# Nanobody variants against a PemK/MazF family toxin

Target, a type II toxin-antitoxin system PemK/MazF family toxin from Pediococcus ethanolidurans: MFETYERGDIVWMNFNPSIGHEQPGKRPVLVWTNKESQMVSGFATVITITSHDKNYPLHVKLADLVPEVHGVIMTEQLISVDLQERKMKKITNCGPKILSKVDEIIADMIV

Starting binder, a 121-residue nanobody: QLQLVESGGGLVQAGGSMRLSCAASGTIVLYVMGWHRQAPGKQRELVARILEFLTYYDDSVKGRFTISRDNTKNTVYLQMNSLKVEDTAVYYCAARPNGVLPFRRDEYQYWGQGTQVTVSS

The site comprised two helical stretches of the target, nearby strands and loops, and its C-terminal end. The binder's CDR1 lay against target Ser37, Ser41 and Phe43. CDR2 covered target Trp32 and part of the C-terminal helix, while CDR3 reached target Thr45 and Asp108 through Ile110.

All structures and binding outcomes here came from computational prediction, not from measurement. Residues are numbered sequentially along each chain, without an antibody scheme. Each variant was built on, and compared with, the best design so far, called the template.

## CDR3 and the target's C-terminus

In p.Arg96Leu, a CDR3 arginine that hydrogen-bonded to the backbone of target Ile110 was replaced. The substitution made predicted binding stronger, and this variant became the template. Leu96 had no stable target contact, but CDR2 shifted its contacts. Binder Arg49 and Leu51 engaged target Ile110, and binder Tyr56 took over packing against target Val111 from three neighbouring residues. The benefit may have come from this rearrangement.

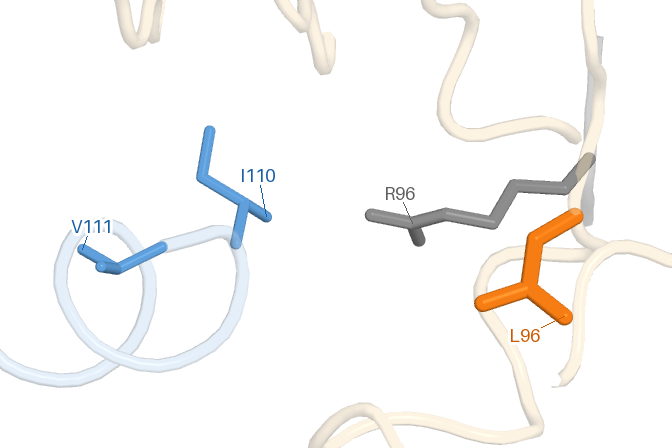
Substitution p.Arg96Leu, with the old side chain in gray, the new one in orange, and target Ile110 and Val111 in blue. In every panel, a dashed line is a polar contact in that particular model; only those that persist from model to model count as bonds in the text.

Substitution p.Glu107Asn removed a CDR3 charge that had no lasting target contact. Predicted affinity showed a large decline from the template. Asn107 also stayed unengaged, while binder Arg49 gained packing against target Ile110 and binder Pro102 lost target Met109. These changes did not readily explain so large a drop.

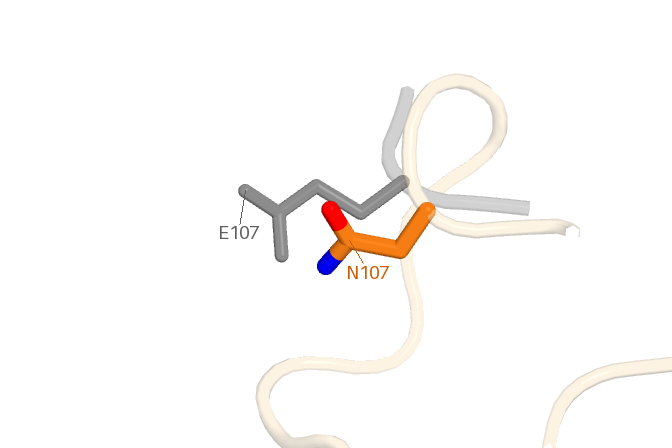
Substitution p.Glu107Asn, with no target residue near enough to draw.

## Loops around the target's helices

The next variant paired p.Val29Thr with p.Leu54Arg. Binder Val29 had rested against target Ser37 and Ser41, and binder Leu54 against target Trp32, Ile106 and Ala107. With both made, the binder was predicted to grip far more loosely than the template. No reliable pose emerged. A charge in that hydrophobic patch was a plausible cause, though neither substitution was tested alone.

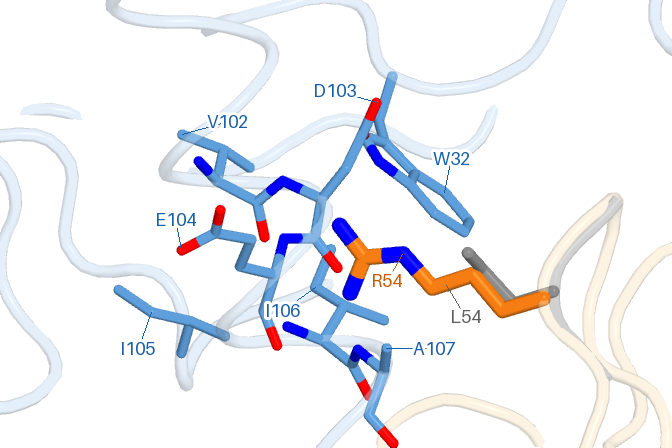
Substitution p.Leu54Arg, overlaid on the template's pose, with target Trp32 and Val102 through Ala107.

Substitutions p.Thr27Arg and p.Tyr56Asp replaced a threonine that grazed target Ser41 and a tyrosine lying against target Ile110 and Val111. Binding was expected to be far weaker than the template's. The binder could not be placed confidently. Aspartate would suit those nonpolar partners poorly, but Arg27 may also have contributed.

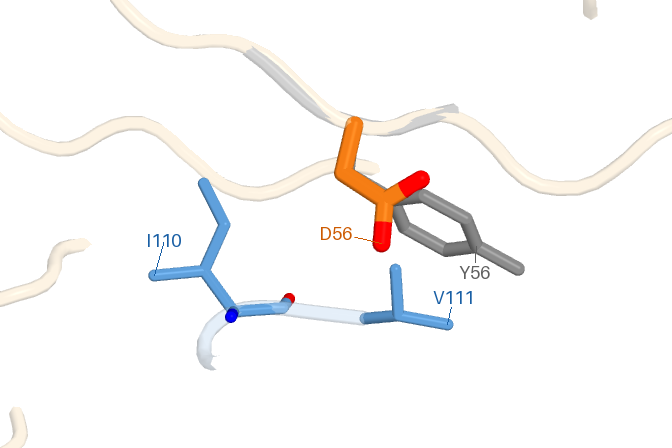
Substitution p.Tyr56Asp, overlaid on the template's pose, with target Ile110 and Val111.

Variant p.Phe103Trp enlarged a CDR3 residue with no consistent target contact. Its computed affinity was far lower than the template's. The pose was uncertain, and the bulkier ring may have been hard for the loop to accommodate.

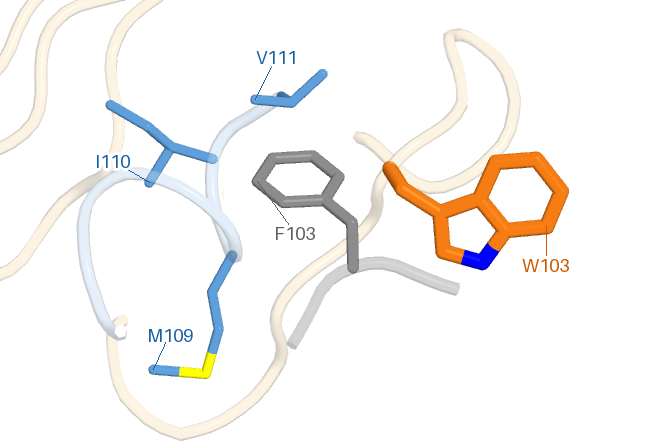
Substitution p.Phe103Trp, overlaid on the template's pose, with target Met109, Ile110 and Val111.

## The CDR2 face

In p.Tyr56Asn, the ring covering target Ile110 and Val111 became a small amide. This made predicted binding weaker. Asn56 kept only target Val111. Binder Asn71 gained contact with target Val40, and binder Asn98 lost a hydrogen bond to target Ser80. The shorter, polar side chain probably covered the hydrophobic C-terminus less well.

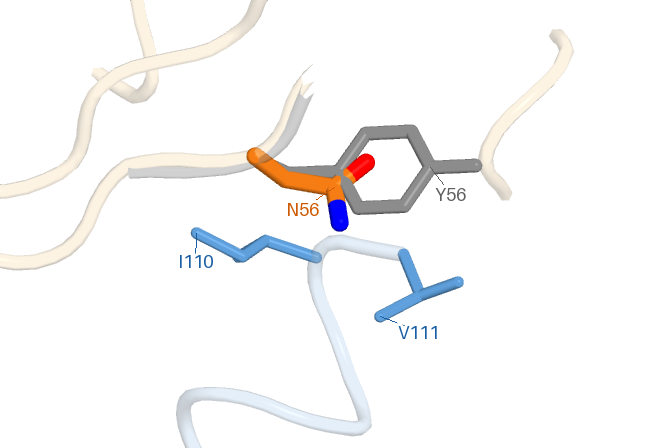
Substitution p.Tyr56Asn beside target Ile110 and Val111.

Substitution p.Thr55Tyr changed a residue that only brushed target Ile110. Modelled affinity declined steeply from the template. Tyr55 made the same marginal contact, so the contacts left the result unexplained.

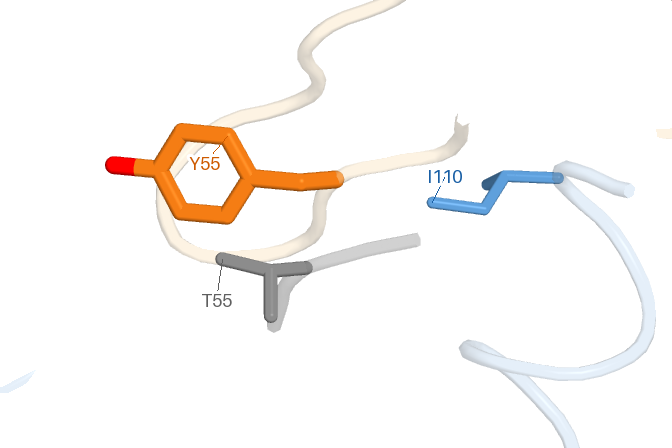
Substitution p.Thr55Tyr beside target Ile110.

Variant p.Arg49Lys kept the charge of a residue hydrogen-bonded to the backbone of target Ile110. The binder was then predicted to hold the target much more loosely than the template did. Its placement was unreliable. Lysine is shorter and lacks arginine's flat array of hydrogen-bond donors, suggesting that reach and geometry mattered beyond charge.

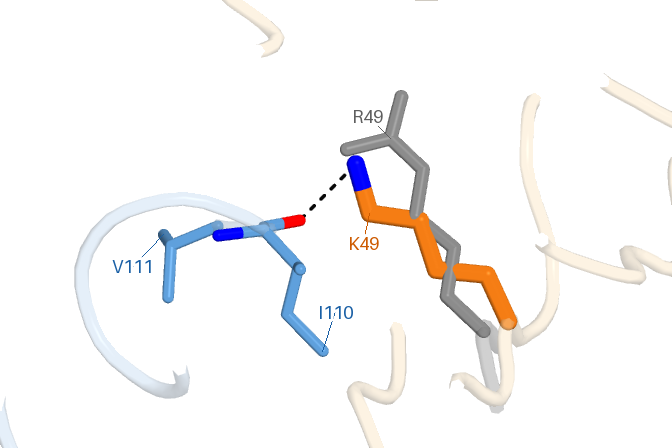
Substitution p.Arg49Lys beside target Ile110 and Val111.

In p.Phe53Gly, the ring that sat against target Arg7, Trp32 and Asp103 was removed. Expected binding was far weaker than the template's. No dependable pose was found. Glycine probably gave up the aromatic packing and may also have loosened the loop.

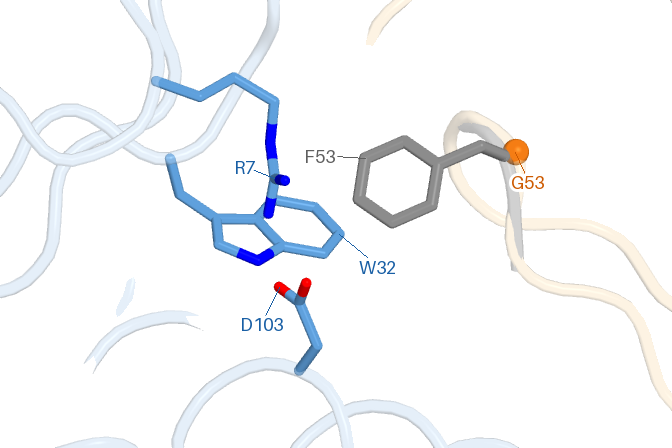
Substitution p.Phe53Gly, overlaid on the template's pose, with target Arg7, Trp32 and Asp103.

Substitutions p.Leu54Phe and p.Tyr56Phe came together. The leucine had contacted target Trp32, Ile106 and Ala107, and the tyrosine target Ile110 and Val111. Predicted affinity was far lower than the template's, with no trustworthy pose. Crowding at binder position 54 or loss of the tyrosine hydroxyl could have been responsible.

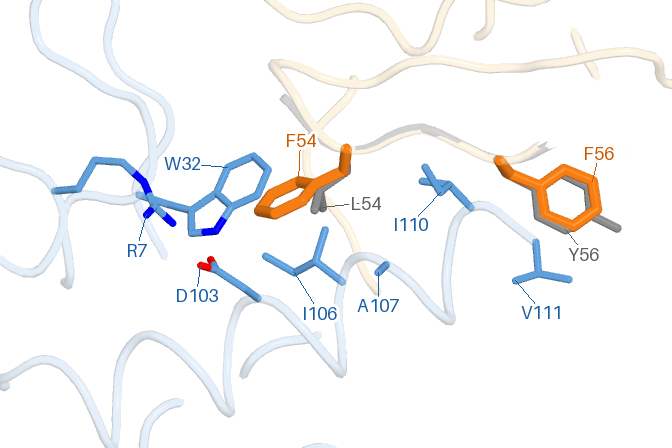
Substitutions p.Leu54Phe and p.Tyr56Phe, overlaid on the template's pose, with target residues including Trp32, Ile106, Ile110 and Val111.

## The target's strands and neighbouring loops

Variant p.Leu30Gly with p.Gly99Asn altered a leucine resting on target Phe43 and a glycine skimming target Leu78. The pair made predicted binding much weaker. The pose was unresolved. Lost hydrophobic packing and a more constrained CDR3 backbone were both possible causes and could not be separated.

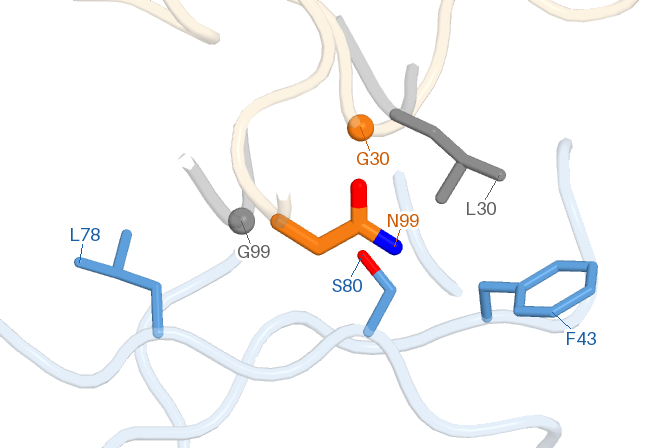
Substitutions p.Leu30Gly and p.Gly99Asn, overlaid on the template's pose, with target Phe43, Leu78 and Ser80.

Substitution p.Leu101Ile reshaped a CDR3 side chain in faint contact with target Glu76, Met109 and Ile110. Computed affinity declined from the template. Ile101 retained only the light touch on target Glu76, and binder Pro102 lost target Met109. Branching nearer the backbone may have displaced the loop.

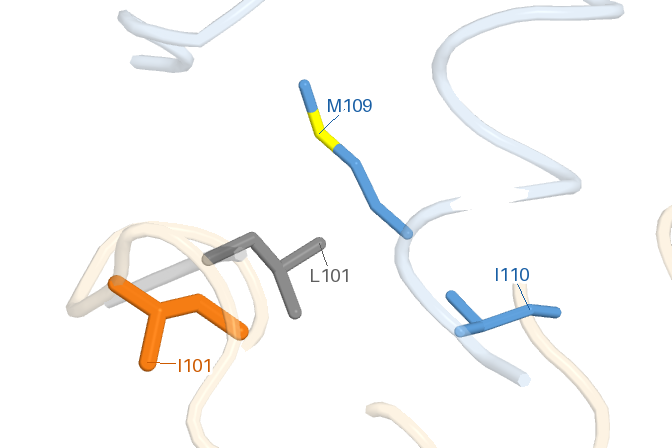
Substitution p.Leu101Ile beside target Met109 and Ile110.

In p.Phe53Glu, an acid replaced the ring contacting target Arg7, Trp32 and Asp103. The modelled grip was far looser than the template's. No convincing pose resulted. Glutamate could in principle pair with the target's arginine, but like glycine it lacked the ring, which pointed to packing as this position's main role.

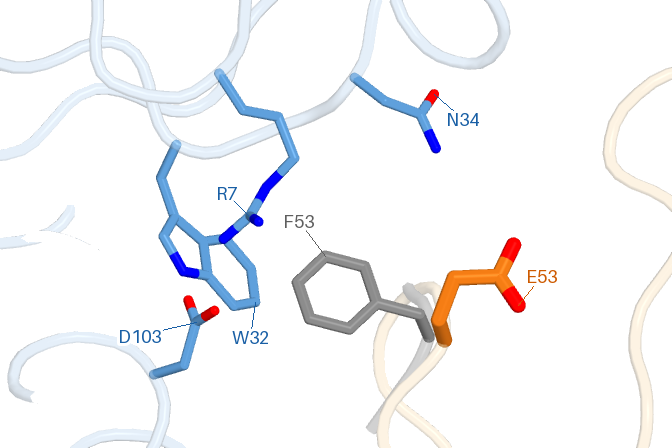
Substitution p.Phe53Glu, overlaid on the template's pose, with target Arg7, Trp32, Asn34 and Asp103.

## CDR3 near target Met109, and the CDR1 edge

Variant p.Phe103Asn put a small polar residue in place of the ring that lacked a regular target partner. Binding was expected to be much weaker than the template's. Asn103 found no stable partner either, although binder Leu101 gained packing against target Leu78. The contacts did not account for the loss.

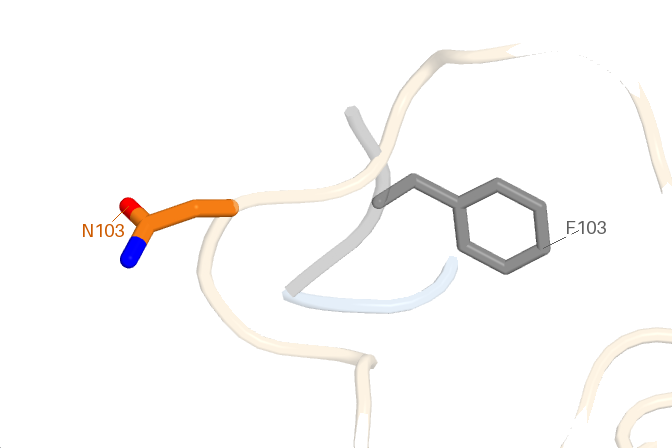
Substitution p.Phe103Asn, with the old binder overlaid on the new pose and no target residue near enough to draw.

Substitutions p.Phe103Val and p.Glu107Asn changed two CDR3 residues, neither in persistent contact with the target. Predicted affinity was higher than the template's, and both were carried into the new template. Val103 formed a backbone-to-backbone hydrogen bond with target Met109 and nestled against target Ile110. Binder Leu101 gained target Leu78, while Asn107 remained unengaged.

Because p.Glu107Asn alone had fared far worse, valine made the difference in this pairing. Its compact, nonpolar, beta-branched side chain favors an extended backbone, which may have allowed a fit that phenylalanine, tryptophan and asparagine did not. Valine was not tested without Asn107.

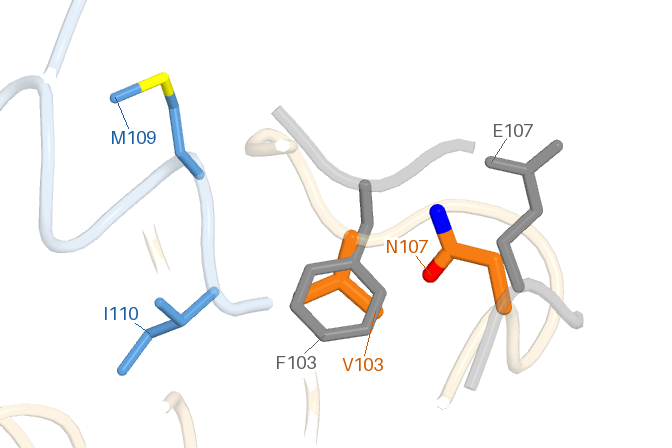
Substitutions p.Phe103Val and p.Glu107Asn with target Met109 and Ile110.

Variant p.Val29Ile with p.Pro102Ala changed the valine against target Ser37 and Ser41 and the proline against target Met109. Together they made predicted binding far weaker than the new template's. The binder had no well-defined placement. Extra bulk in CDR1, a more flexible CDR3, or both may have been to blame.

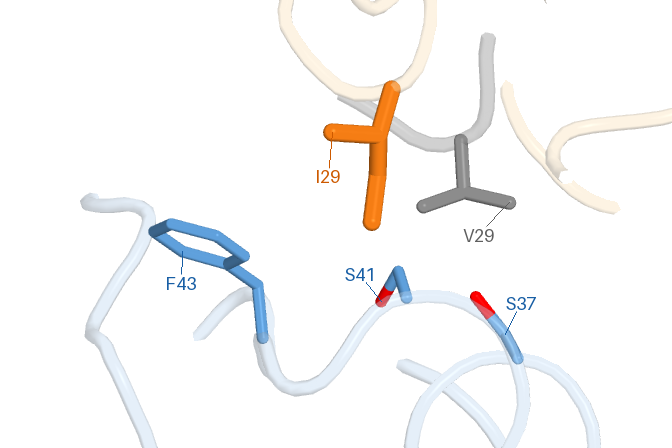
Substitution p.Val29Ile beside target Ser37, Ser41 and Phe43.

Substitutions p.Thr27Asp and p.Pro102Leu replaced the threonine lightly touching target Ser41 and the proline on target Met109. Modelled affinity fell sharply from the template, and the pose was again uncertain. Losing proline's rigidity could have mattered, as could the added charge.

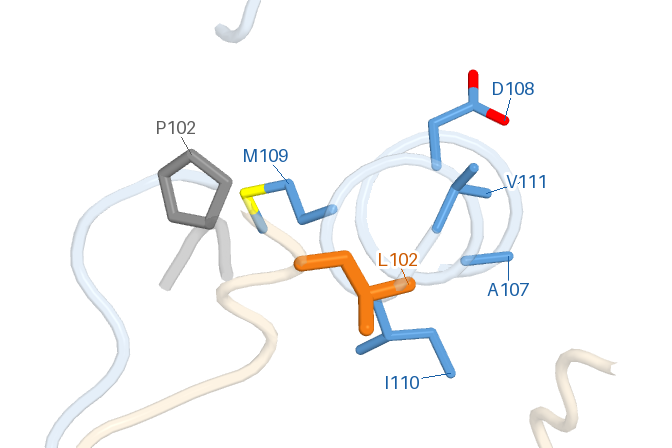
Substitution p.Pro102Leu, overlaid on the template's pose, with target Ala107 through Val111.

On its own, p.Pro102Ala removed the ring that lay against target Met109. The binder was predicted to grip more loosely than the template. Ala102 contacted target Glu76 instead, and binder Val103 lost its backbone bond to target Met109. Binder Val32 and Leu101 lost packing against target Ile110 and Leu78, respectively. Proline therefore seemed to hold the loop in register. The decline was smaller than with p.Val29Ile added, suggesting that isoleucine had carried a further cost.

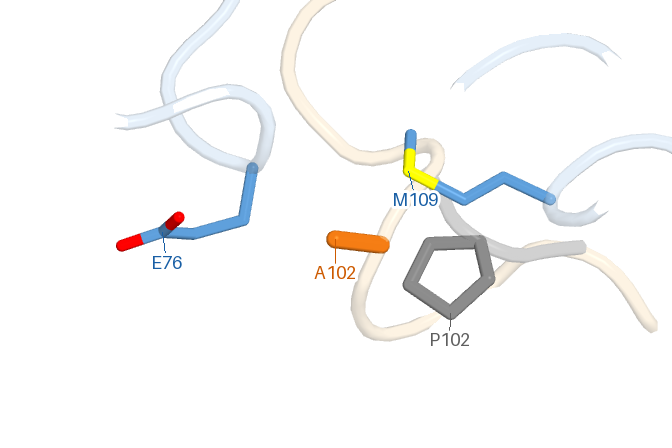
Substitution p.Pro102Ala beside target Glu76 and Met109.

## The whole interface

The best design carried p.Arg96Leu, p.Phe103Val and p.Glu107Asn. It was predicted to bind far better than the start, with moderate confidence in its modelled interface.

Final sequence: QLQLVESGGGLVQAGGSMRLSCAASGTIVLYVMGWHRQAPGKQRELVARILEFLTYYDDSVKGRFTISRDNTKNTVYLQMNSLKVEDTAVYYCAALPNGVLPVRRDNYQYWGQGTQVTVSS

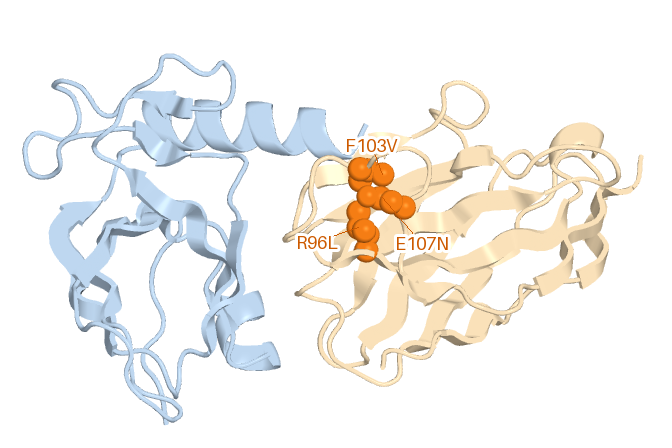
The final complex, with the target in pale blue, the binder in pale orange, and side chains differing from the start as orange spheres.

The predictions favored a binder that covered the target's hydrophobic C-terminal residues, Met109 to Val111, and hydrogen-bonded to their backbone. On the binder, this meant arginine at 49, nonpolar cover from Leu51 and Tyr56, and a CDR3 run of leucine at 101, rigid proline at 102 and compact valine at 103. Leucine was preferred to arginine at 96 despite making no stable contact.

Around target Trp32, the predictions favored an aromatic ring at binder position 53 and leucine at 54. In CDR1, Val29 and Leu30 were retained against target Ser37, Ser41 and Phe43, though they were changed only in pairs. Binder Glu52, Asn71 and Asn98 supplied hydrogen bonds to target Ser37, Glu36 and Thr45, respectively, and were never varied.

The predictions disfavored removing the rings at binder positions 53, 56 or 102, placing tyrosine at 55, placing tryptophan or asparagine at 103, and introducing Asn107 without Val103. Even lysine at 49 and isoleucine at 101 lowered predicted affinity, so side-chain shape appeared to matter as well as chemical class.